User: The target is the MRH domain of human glucosidase 2 subunit beta: SQCYELTTNEYVYRLCPFKLVSQKPKLGGSPTSLGTWGSWIGPDHDKFSAMKYEQGTGCWQGPNRSTTVRLLCGKETMVTSTTEPSRCEYLMELMTPAACPE

The starting antibody Fv, numbered sequentially along each chain, is: VH: QVQLQQSGPRLVRPSQTLSLTCAISGDSISSTSAAWSWIRQSPSRGLEWLGRTLYRSSFRNDYAVSVKSRITVNPDTSRNQFTLQLNSVTPEDTALYYCARYDIGRPGDPNAKVYWGQGTLVTVSS VL: QSALTQPASVSGSPGQSITISCTGTSSDIGRFDSPSWYQQHPDKAPKVLLYEVNIRPSGVSSRFSGSKSGNTASLTISGLQAEDQADYHCSSKDSNNTYVFGGGTKLTVL

A model of the two together, with the target as the first chain:
């Protein structure tokens, strides 16, 4: 199975579809789990538009890490952004031809 | 800045419910960056984390196993406060009770700060 | 009995380094994201010194450092100063997603 990475200033974020989302410090260190594959969580009319990864590594005084991966139509499969809109809860965008309308 | 002001009775009879309130100023109880906790301290038991509430799409609570059957932490968004209710108290619940606001931290975050209330010494005695 | 074991007391002289240990299990101290350390002066609320083993919040002196080997964590205070005289508590997340504390260590600076 193939994994996709996004490198930022502090971390390399890695998505292995249907397995794991993780982050690894860019300057070295062990990866931290941002969640393991849970379920599809898209709205009723577009169920397969978002993936949920849950039960990641615990966060100091917060929830266990989790990630929502939104799938967007694109020519190639690649992770285009990772943000943390609430601490220890991540939002990742994955471009993929699989998300395009037929 | 953030300030936590505690209130509640200092004497509670055995078998009754201990109720303490922590009023928040300088922040919102619905902040997704914060965990709102109750911690107590006694000479015999030291520091004990009792429980917390935190907000994501709704409030989520976690409680220490030792008190889980007796504790409730109630957030109140309209008054910007949270309460501790501890049922069926015994003299072993005598302690100095603190409310606290924790910044929810992550690896590499140097700004995980904790703000404490002033503390309330509660005696459980006949 | 506290879930985490700390020595009851430690002493040192100004300028020396001291280490305070905190021993638990694989379900608490052995967890990736544990422990944290608190400093508490008399009649005051505890203050976080370190979290997630060795991360210092803003405003905490670099004289405080943390490490962990297996199920034993250590707080090291270098360049000991009179103001370091306080109680020190370790804390850890446990397998129940809750928190436990050690019994505390009284540090005396002679």
């Amino acid at each position: 199975s193939q994994c996709y990475e996004l490198t930022t200033n502090e971390y390399v974020y890695r998505l292995c579809p249907f397995k794991l989302v993780s982050q690894k410090p860019k300057l070295g260190g062990s990866p931290t789990s941002l969640g393991t594959w849970g379920s599809w969580i898209g709205p009723d009319h577009d169920k397969f538009s978002a993936m949920k990864y849950e039960q990641g590594t615990g966060c100091w005084q917060g929830p266990n890490r989790s990630t929502t991966v939104r799938l967007l139509c694109g020519k190639e499969t690649m992770v285009t952004s990772t943000t943390e809109p609430s601490r220890c809860e991540y939002l990742m965008e994955l471009m993929t031809p699989a998300a395009c309308p037929e | 800045q953030v300030q936590l002001q505690q209130s509640g009775p200092r004497l509670v009879r055995p078998s009754q419910t201990l109720s303490l309130t922590c009023a928040i100023s300088g922040d919102s109880i619905s902040s997704t960056s914060a965990a709102w906790s109750w911690i107590r301290q006694s000479p015999s038991r030291g520091l004990e984390w009792l429980g917390r509430t935190l907000y994501r799409s709704s409030f989520r609570n976690d409680y220490a196993v030792s008190v889980k059957s007796r504790i409730t932490v109630n957030p109140d968004t309209s008054r910007n406060q949270f309460t501790l209710q501890l049922n069926s108290v015994t003299p072993e619940d005598t302690a100095l009770y603190y409310c606290a606001r924790y910044d929810i931290g992550r690896p590499g975050d140097p700004n995980a700060k904790v703000y404490w209330g002033q503390g309330t010494l509660v005696t459980v005695s006949s | 009995q506290s879930a985490l074991t700390q020595p009851a007391s430690v002493s040192g002289s100004p300028g020396q380094s001291i280490t305070i240990s905190c021993t638990g299990t694989s379900s608490d101290i052995g967890r990736f994201d544990s422990p944290s350390w608190y400093q508490q002066h008399p009649d005051k609320a505890p203050k976080v010194l370190l979290y997630e083993v060795n991360i210092r919040p803003s405003g905490v002196s670099s004289r405080f450092s943390g490490s962990k080997s297996g199920n034993t964590a250590s707080l090291t205070i270098s360049g000991l100063q009179a103001e370091d005289q306080a109680d020190y508590h370790c804390s850890s997340k446990d397998s129940n997603n809750t928190y436990v504390f050690g019994g505390g260590t009284k540090l005396t600076v002679l």

Every structure and binding effect discussed here is a computed prediction, not a measurement.

The first candidate is H:Y102→S/L:N97→V, in CDR-H3 of the heavy chain (H:) and CDR-L3 of the light chain (L:). How does it fare?

Advisor: It ranks worse, so the starting design remains the template, the best so far. H:Y102 lies against W60 and Q61 (unprefixed residues are the target's), whereas serine reaches only Q61. Position L:97 has no steady contact either way, so losing the ring beside W60 is the likelier cause, though the swaps are not separated.

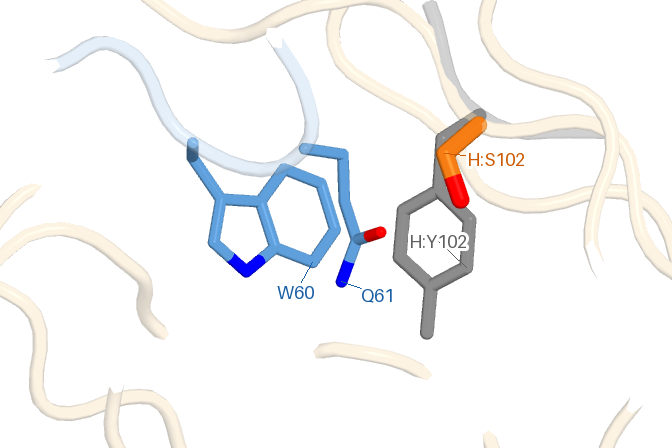
H:Y102→S beside target W60 and Q61, with the old side chain gray, the new one orange and target residues blue. Here and below, any dashes link polar atoms that lie close in one sampled model; the text follows the consensus of the predictions, so the two can differ.

User: What about H:G105→P in CDR-H3?

Advisor: This ranks better and becomes the template. Glycine's backbone hydrogen bond with W60 gives way to a proline ring resting on that tryptophan, and H:T32 gains a backbone hydrogen bond with R87. Proline cannot donate a backbone hydrogen bond, but added nonpolar contact and a stiffer loop plausibly outweigh that.

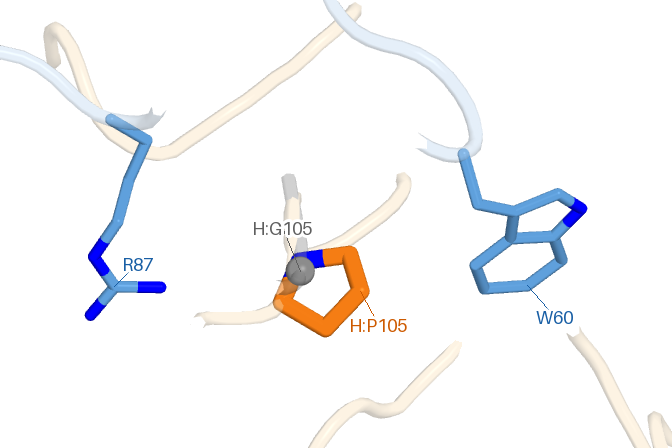
H:G105→P with target W60 and R87.

User: And H:R52→P/H:I104→F, in CDR-H2 and CDR-H3?

Advisor: The pair ranks far worse and is dropped. In the template, H:R52 hydrogen-bonds to the Q61 backbone, while H:I104 fits against Q61, G62 and R87. The candidate cannot be placed reliably on the target, so its contacts are unknown. Proline might distort its loop, or phenylalanine might crowd the site.

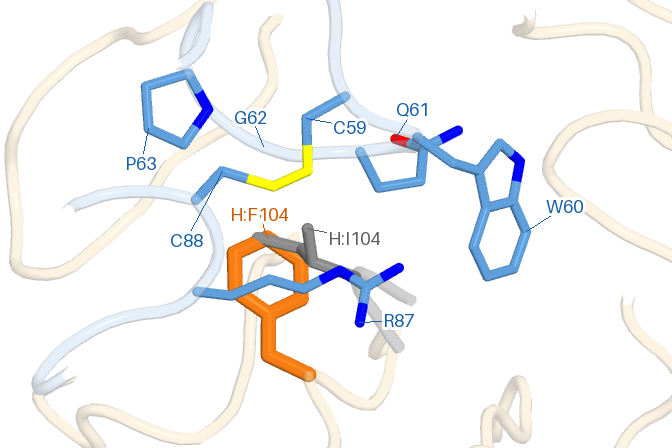
H:I104→F with target Q61, G62, R87 and their neighbors.

User: How does H:R106→K/L:F32→Y, in CDR-H3 and CDR-L1, compare?

Advisor: It ranks about the same, and the template stays. Lysine keeps arginine's contact with R87 but loses its salt bridges to E10 and E84, while L:Y32 gives up phenylalanine's contact with T57. A new salt bridge from H:D103 to R87 may compensate.

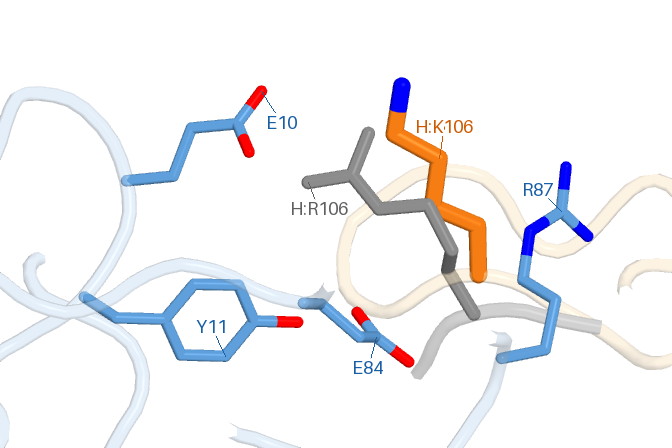
H:R106→K with target E10, Y11, E84 and R87.

User: What does H:Y102→H do?

Advisor: It ranks worse, so tyrosine stays. Histidine touches the same W60 and Q61, although the light chain loses contacts with T57, G58 and W60. The smaller, more polar ring probably fills the space beside the tryptophan less well.

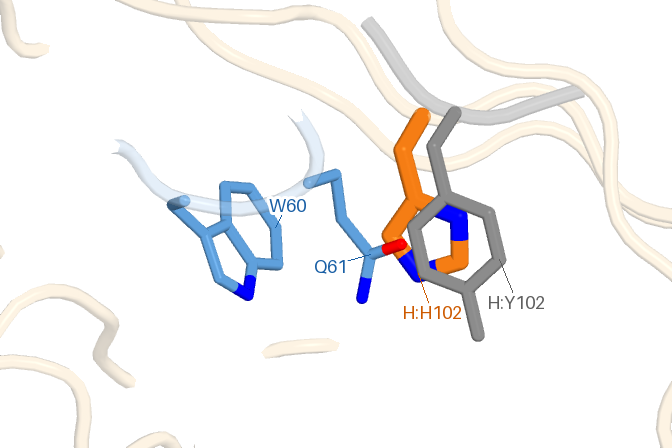
H:Y102→H with target W60 and Q61.

User: What about L:Y51→V, in the framework?

Advisor: Valine ranks worse and is not kept. Both side chains touch W60, but a short branched one presumably covers less of the indole than an aromatic ring does. Here too, other light-chain contacts with T57, G58 and W60 disappear.

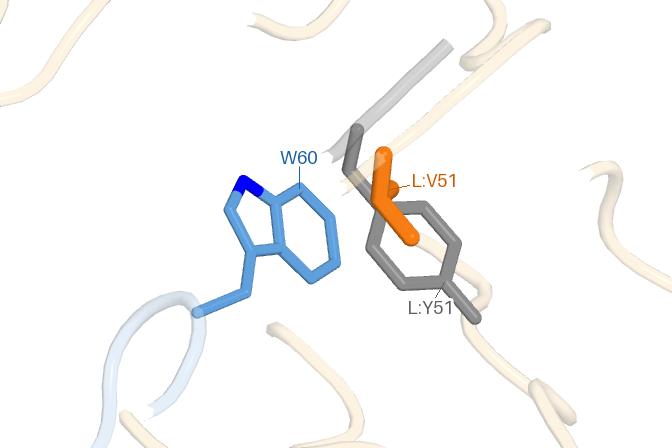
L:Y51→V with target W60.

User: And H:I29→V/L:F32→Y, in CDR-H1 and CDR-L1?

Advisor: The ranking is essentially unchanged, and neither swap is adopted. Position H:29 has no steady target contact before or after, and L:Y32 again lets go of T57. That contact appears dispensable.

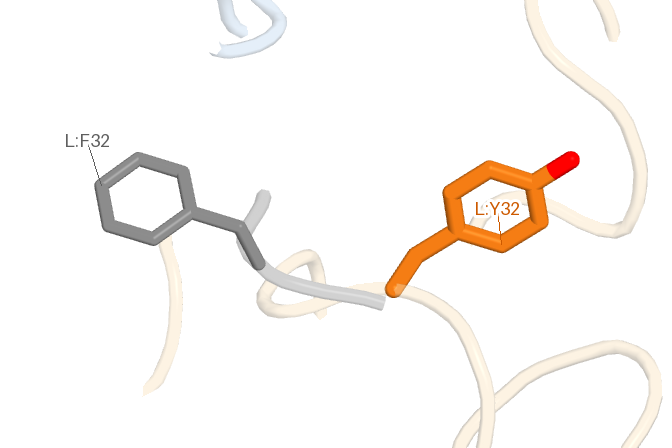
L:F32→Y, with the old binder laid onto the new pose and no target residue close enough to draw.

User: How about H:P107→S/L:K93→L, in CDR-H3 and CDR-L3?

Advisor: It ranks about level with the template, which stays. Proline touches Q23 and R65 and hydrogen-bonds to Y11 through its backbone. Serine instead rests on Y11 and hydrogen-bonds to Q23, E84 and Y90. L:K93 only grazes the target, and leucine makes no steady contact. The added hydrogen bonds bring no net gain, perhaps because they replace bonds to water.

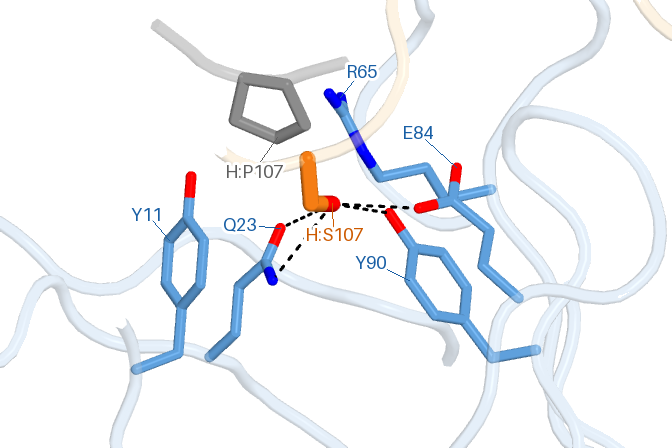
H:P107→S with target Y11, Q23, R65, E84 and Y90.

User: What happens with L:Y99→N in CDR-L3?

Advisor: This is roughly a tie, so the template keeps tyrosine. Its ring lies against Q61 and its hydroxyl can supply the hydrogen bond to that residue's backbone. Asparagine loses the packing but still hydrogen-bonds to Q61, suggesting that a polar partner is enough here.

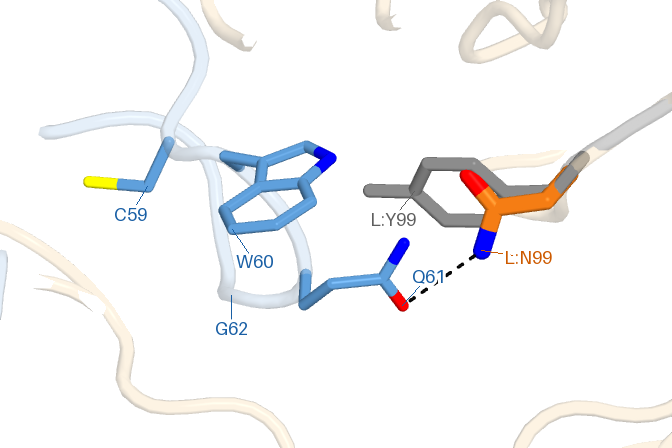
L:Y99→N with target C59, W60, Q61 and G62.

User: And L:S34→Q/L:I55→T, in CDR-L1 and CDR-L2?

Advisor: The candidate ranks better, and both swaps enter the template. L:S34 has no steady contact, but the longer glutamine hydrogen-bonds to the G58 backbone and leans on W60. Position L:55 makes no steady contact in either form. Glutamine's reach is the likelier explanation, although no candidate isolates it.

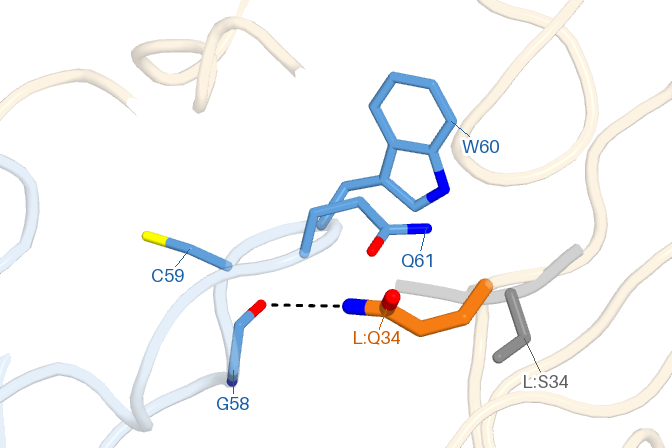
L:S34→Q with target G58, C59, W60 and Q61.

User: Where does H:Y102→S/H:R106→H land?

Advisor: It ranks far worse and is discarded. Serine again loses W60, and L:Q34 also slips off that tryptophan. Histidine gives up arginine's salt bridge with E10 and contact with Y11, keeping R87 and hydrogen-bonding to E84. The missing tyrosine ring and the reduced positive charge may both contribute.

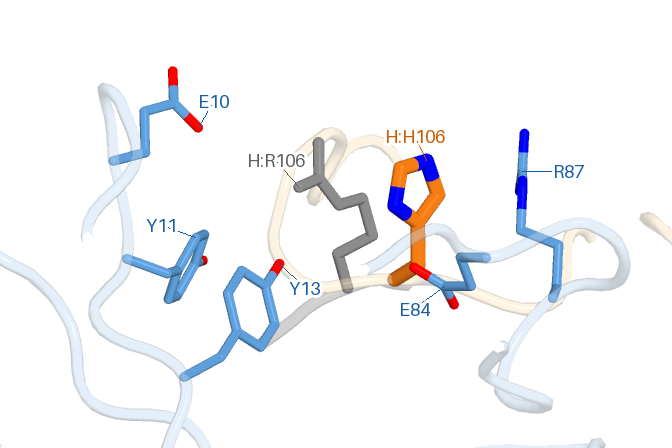
H:R106→H with target E10, Y11, E84 and R87.

User: What about H:R106→V alone?

Advisor: That ranks worse, so arginine remains. Valine keeps the R87 contact but loses E10 and Y11, and the backbone bond between H:T32 and R87 goes too. Since lysine is tolerated earlier without the salt bridges, a long, positive side chain near acidic E10 and E84 may matter more than any particular pairing.

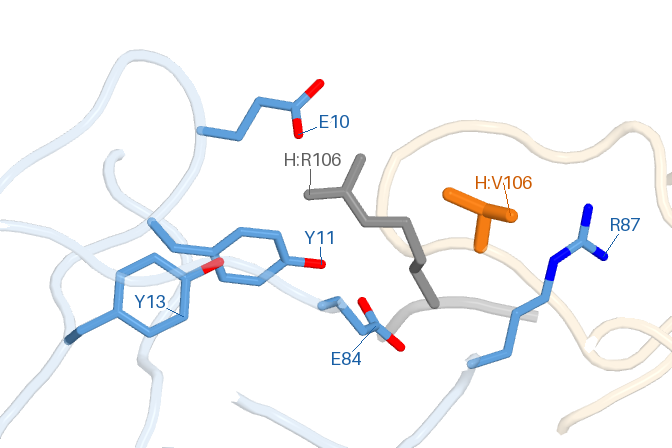
H:R106→V with target E10, Y11, E84 and R87.

User: How does H:P107→I/L:S95→T, in CDR-H3 and CDR-L3, do?

Advisor: It ranks better and takes over as the template. Isoleucine keeps proline's backbone bond to Y11 and its contacts with Q23, T32 and R65, and adds packing against Y11. L:E52 also gains a hydrogen bond to the W60 backbone. Neither residue at L:95 touches the target steadily, so fuller nonpolar contact at H:107 is the probable, though unisolated, cause.

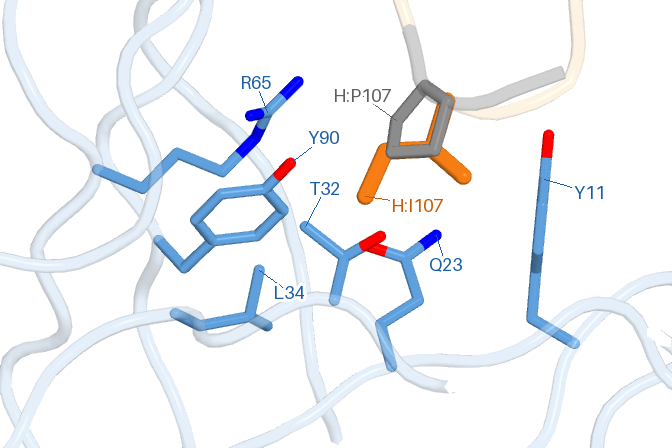
H:P107→I with target Y11, Q23, T32 and R65.

User: And H:I104→Y/L:K93→Y?

Advisor: Together they rank worse, leaving the template as it is. H:Y104 keeps isoleucine's contacts and adds P63 and C88. L:Y93 trades lysine's hydrogen bond to N64 for packing on T57 and G58 and a bond to the G58 backbone. Meanwhile H:T32 loses S86 and R87, and H:R56 loses S86. One or both rings may be nudging the antibody off that loop.

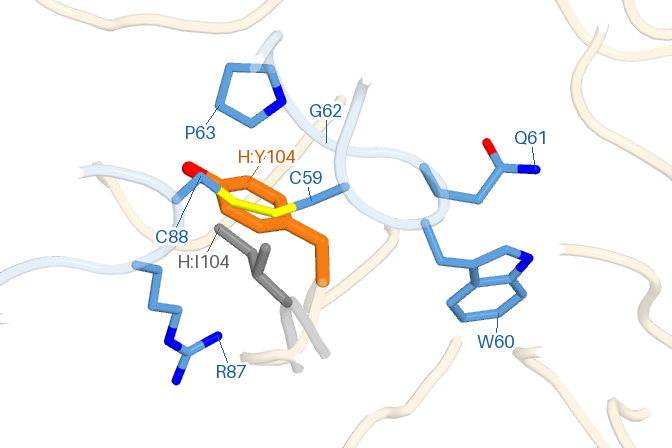
H:I104→Y with target Q61, G62, P63, R87 and C88.

User: What about H:R56→Y/H:R106→W, in CDR-H2 and CDR-H3?

Advisor: This ranks worse, and neither swap is kept. Tyrosine preserves much of H:R56's packing and its bond to the R87 backbone, but not the salt bridge with E89. Tryptophan still touches R87 but loses H:R106's salt bridge with E84, and H:I107 comes away from Y11. Removing positive charge near these glutamates plausibly hurts, though each swap's share is unclear.

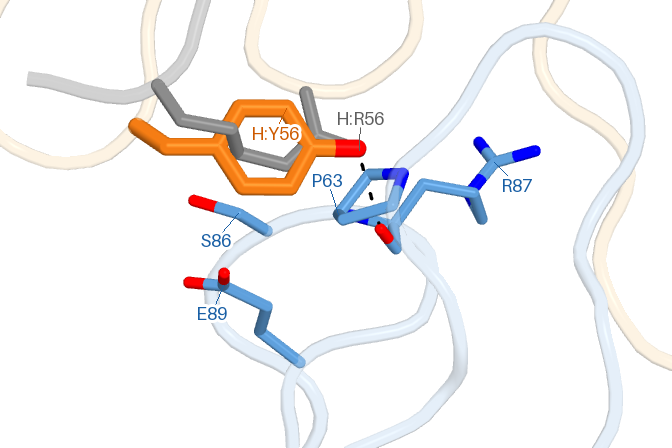
H:R56→Y with target P63, S86, R87 and E89.

User: Which design is best overall?

Advisor: The template carrying H:G105→P/H:P107→I/L:S34→Q/L:I55→T/L:S95→T ranks far better than the start, and its interface is predicted with confidence. Its sequence is: VH: QVQLQQSGPRLVRPSQTLSLTCAISGDSISSTSAAWSWIRQSPSRGLEWLGRTLYRSSFRNDYAVSVKSRITVNPDTSRNQFTLQLNSVTPEDTALYYCARYDIPRIGDPNAKVYWGQGTLVTVSS VL: QSALTQPASVSGSPGQSITISCTGTSSDIGRFDQPSWYQQHPDKAPKVLLYEVNTRPSGVSSRFSGSKSGNTASLTISGLQAEDQADYHCSSKDTNNTYVFGGGTKLTVL

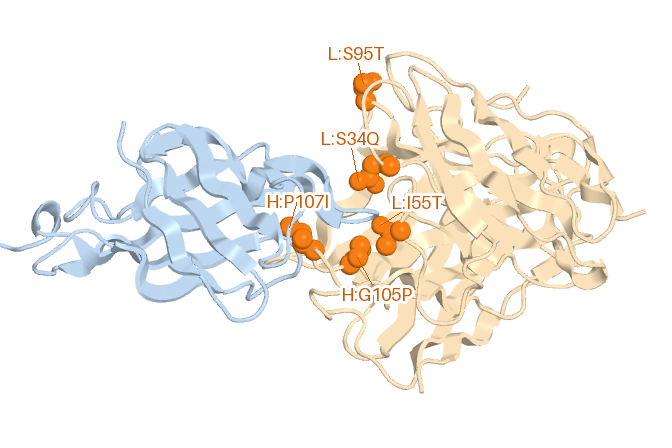
The whole final complex, with the target pale blue, the binder pale orange and side chains that differ from the start as orange spheres.

User: What does this target want from a binder?

Advisor: The predictions favor a close enclosure of W60. Single swaps support tyrosine at H:102 and L:51 and proline at H:105. Glutamine at L:34 appears to extend that enclosure while bonding to the G58 backbone. Neighboring Q61 takes hydrogen bonds from H:R52 and from L:99, where tyrosine and asparagine both serve.

They also favor long, positive side chains facing the glutamates: arginine or lysine at H:106 near E10 and E84 and, less certainly, arginine at H:56, which shares E89 with the untested H:R60. Paired swaps point to isoleucine at H:107 against Y11, and at H:104 between Q61 and R87.

The predictions disfavor shrinking the tyrosines around W60 or putting a neutral residue at H:106. Candidates with an aromatic ring at H:104 or proline at H:52 also rank worse, though always alongside another swap. Extra contacts alone do not ensure better predicted binding, especially when they come at the cost of those with S86 and R87.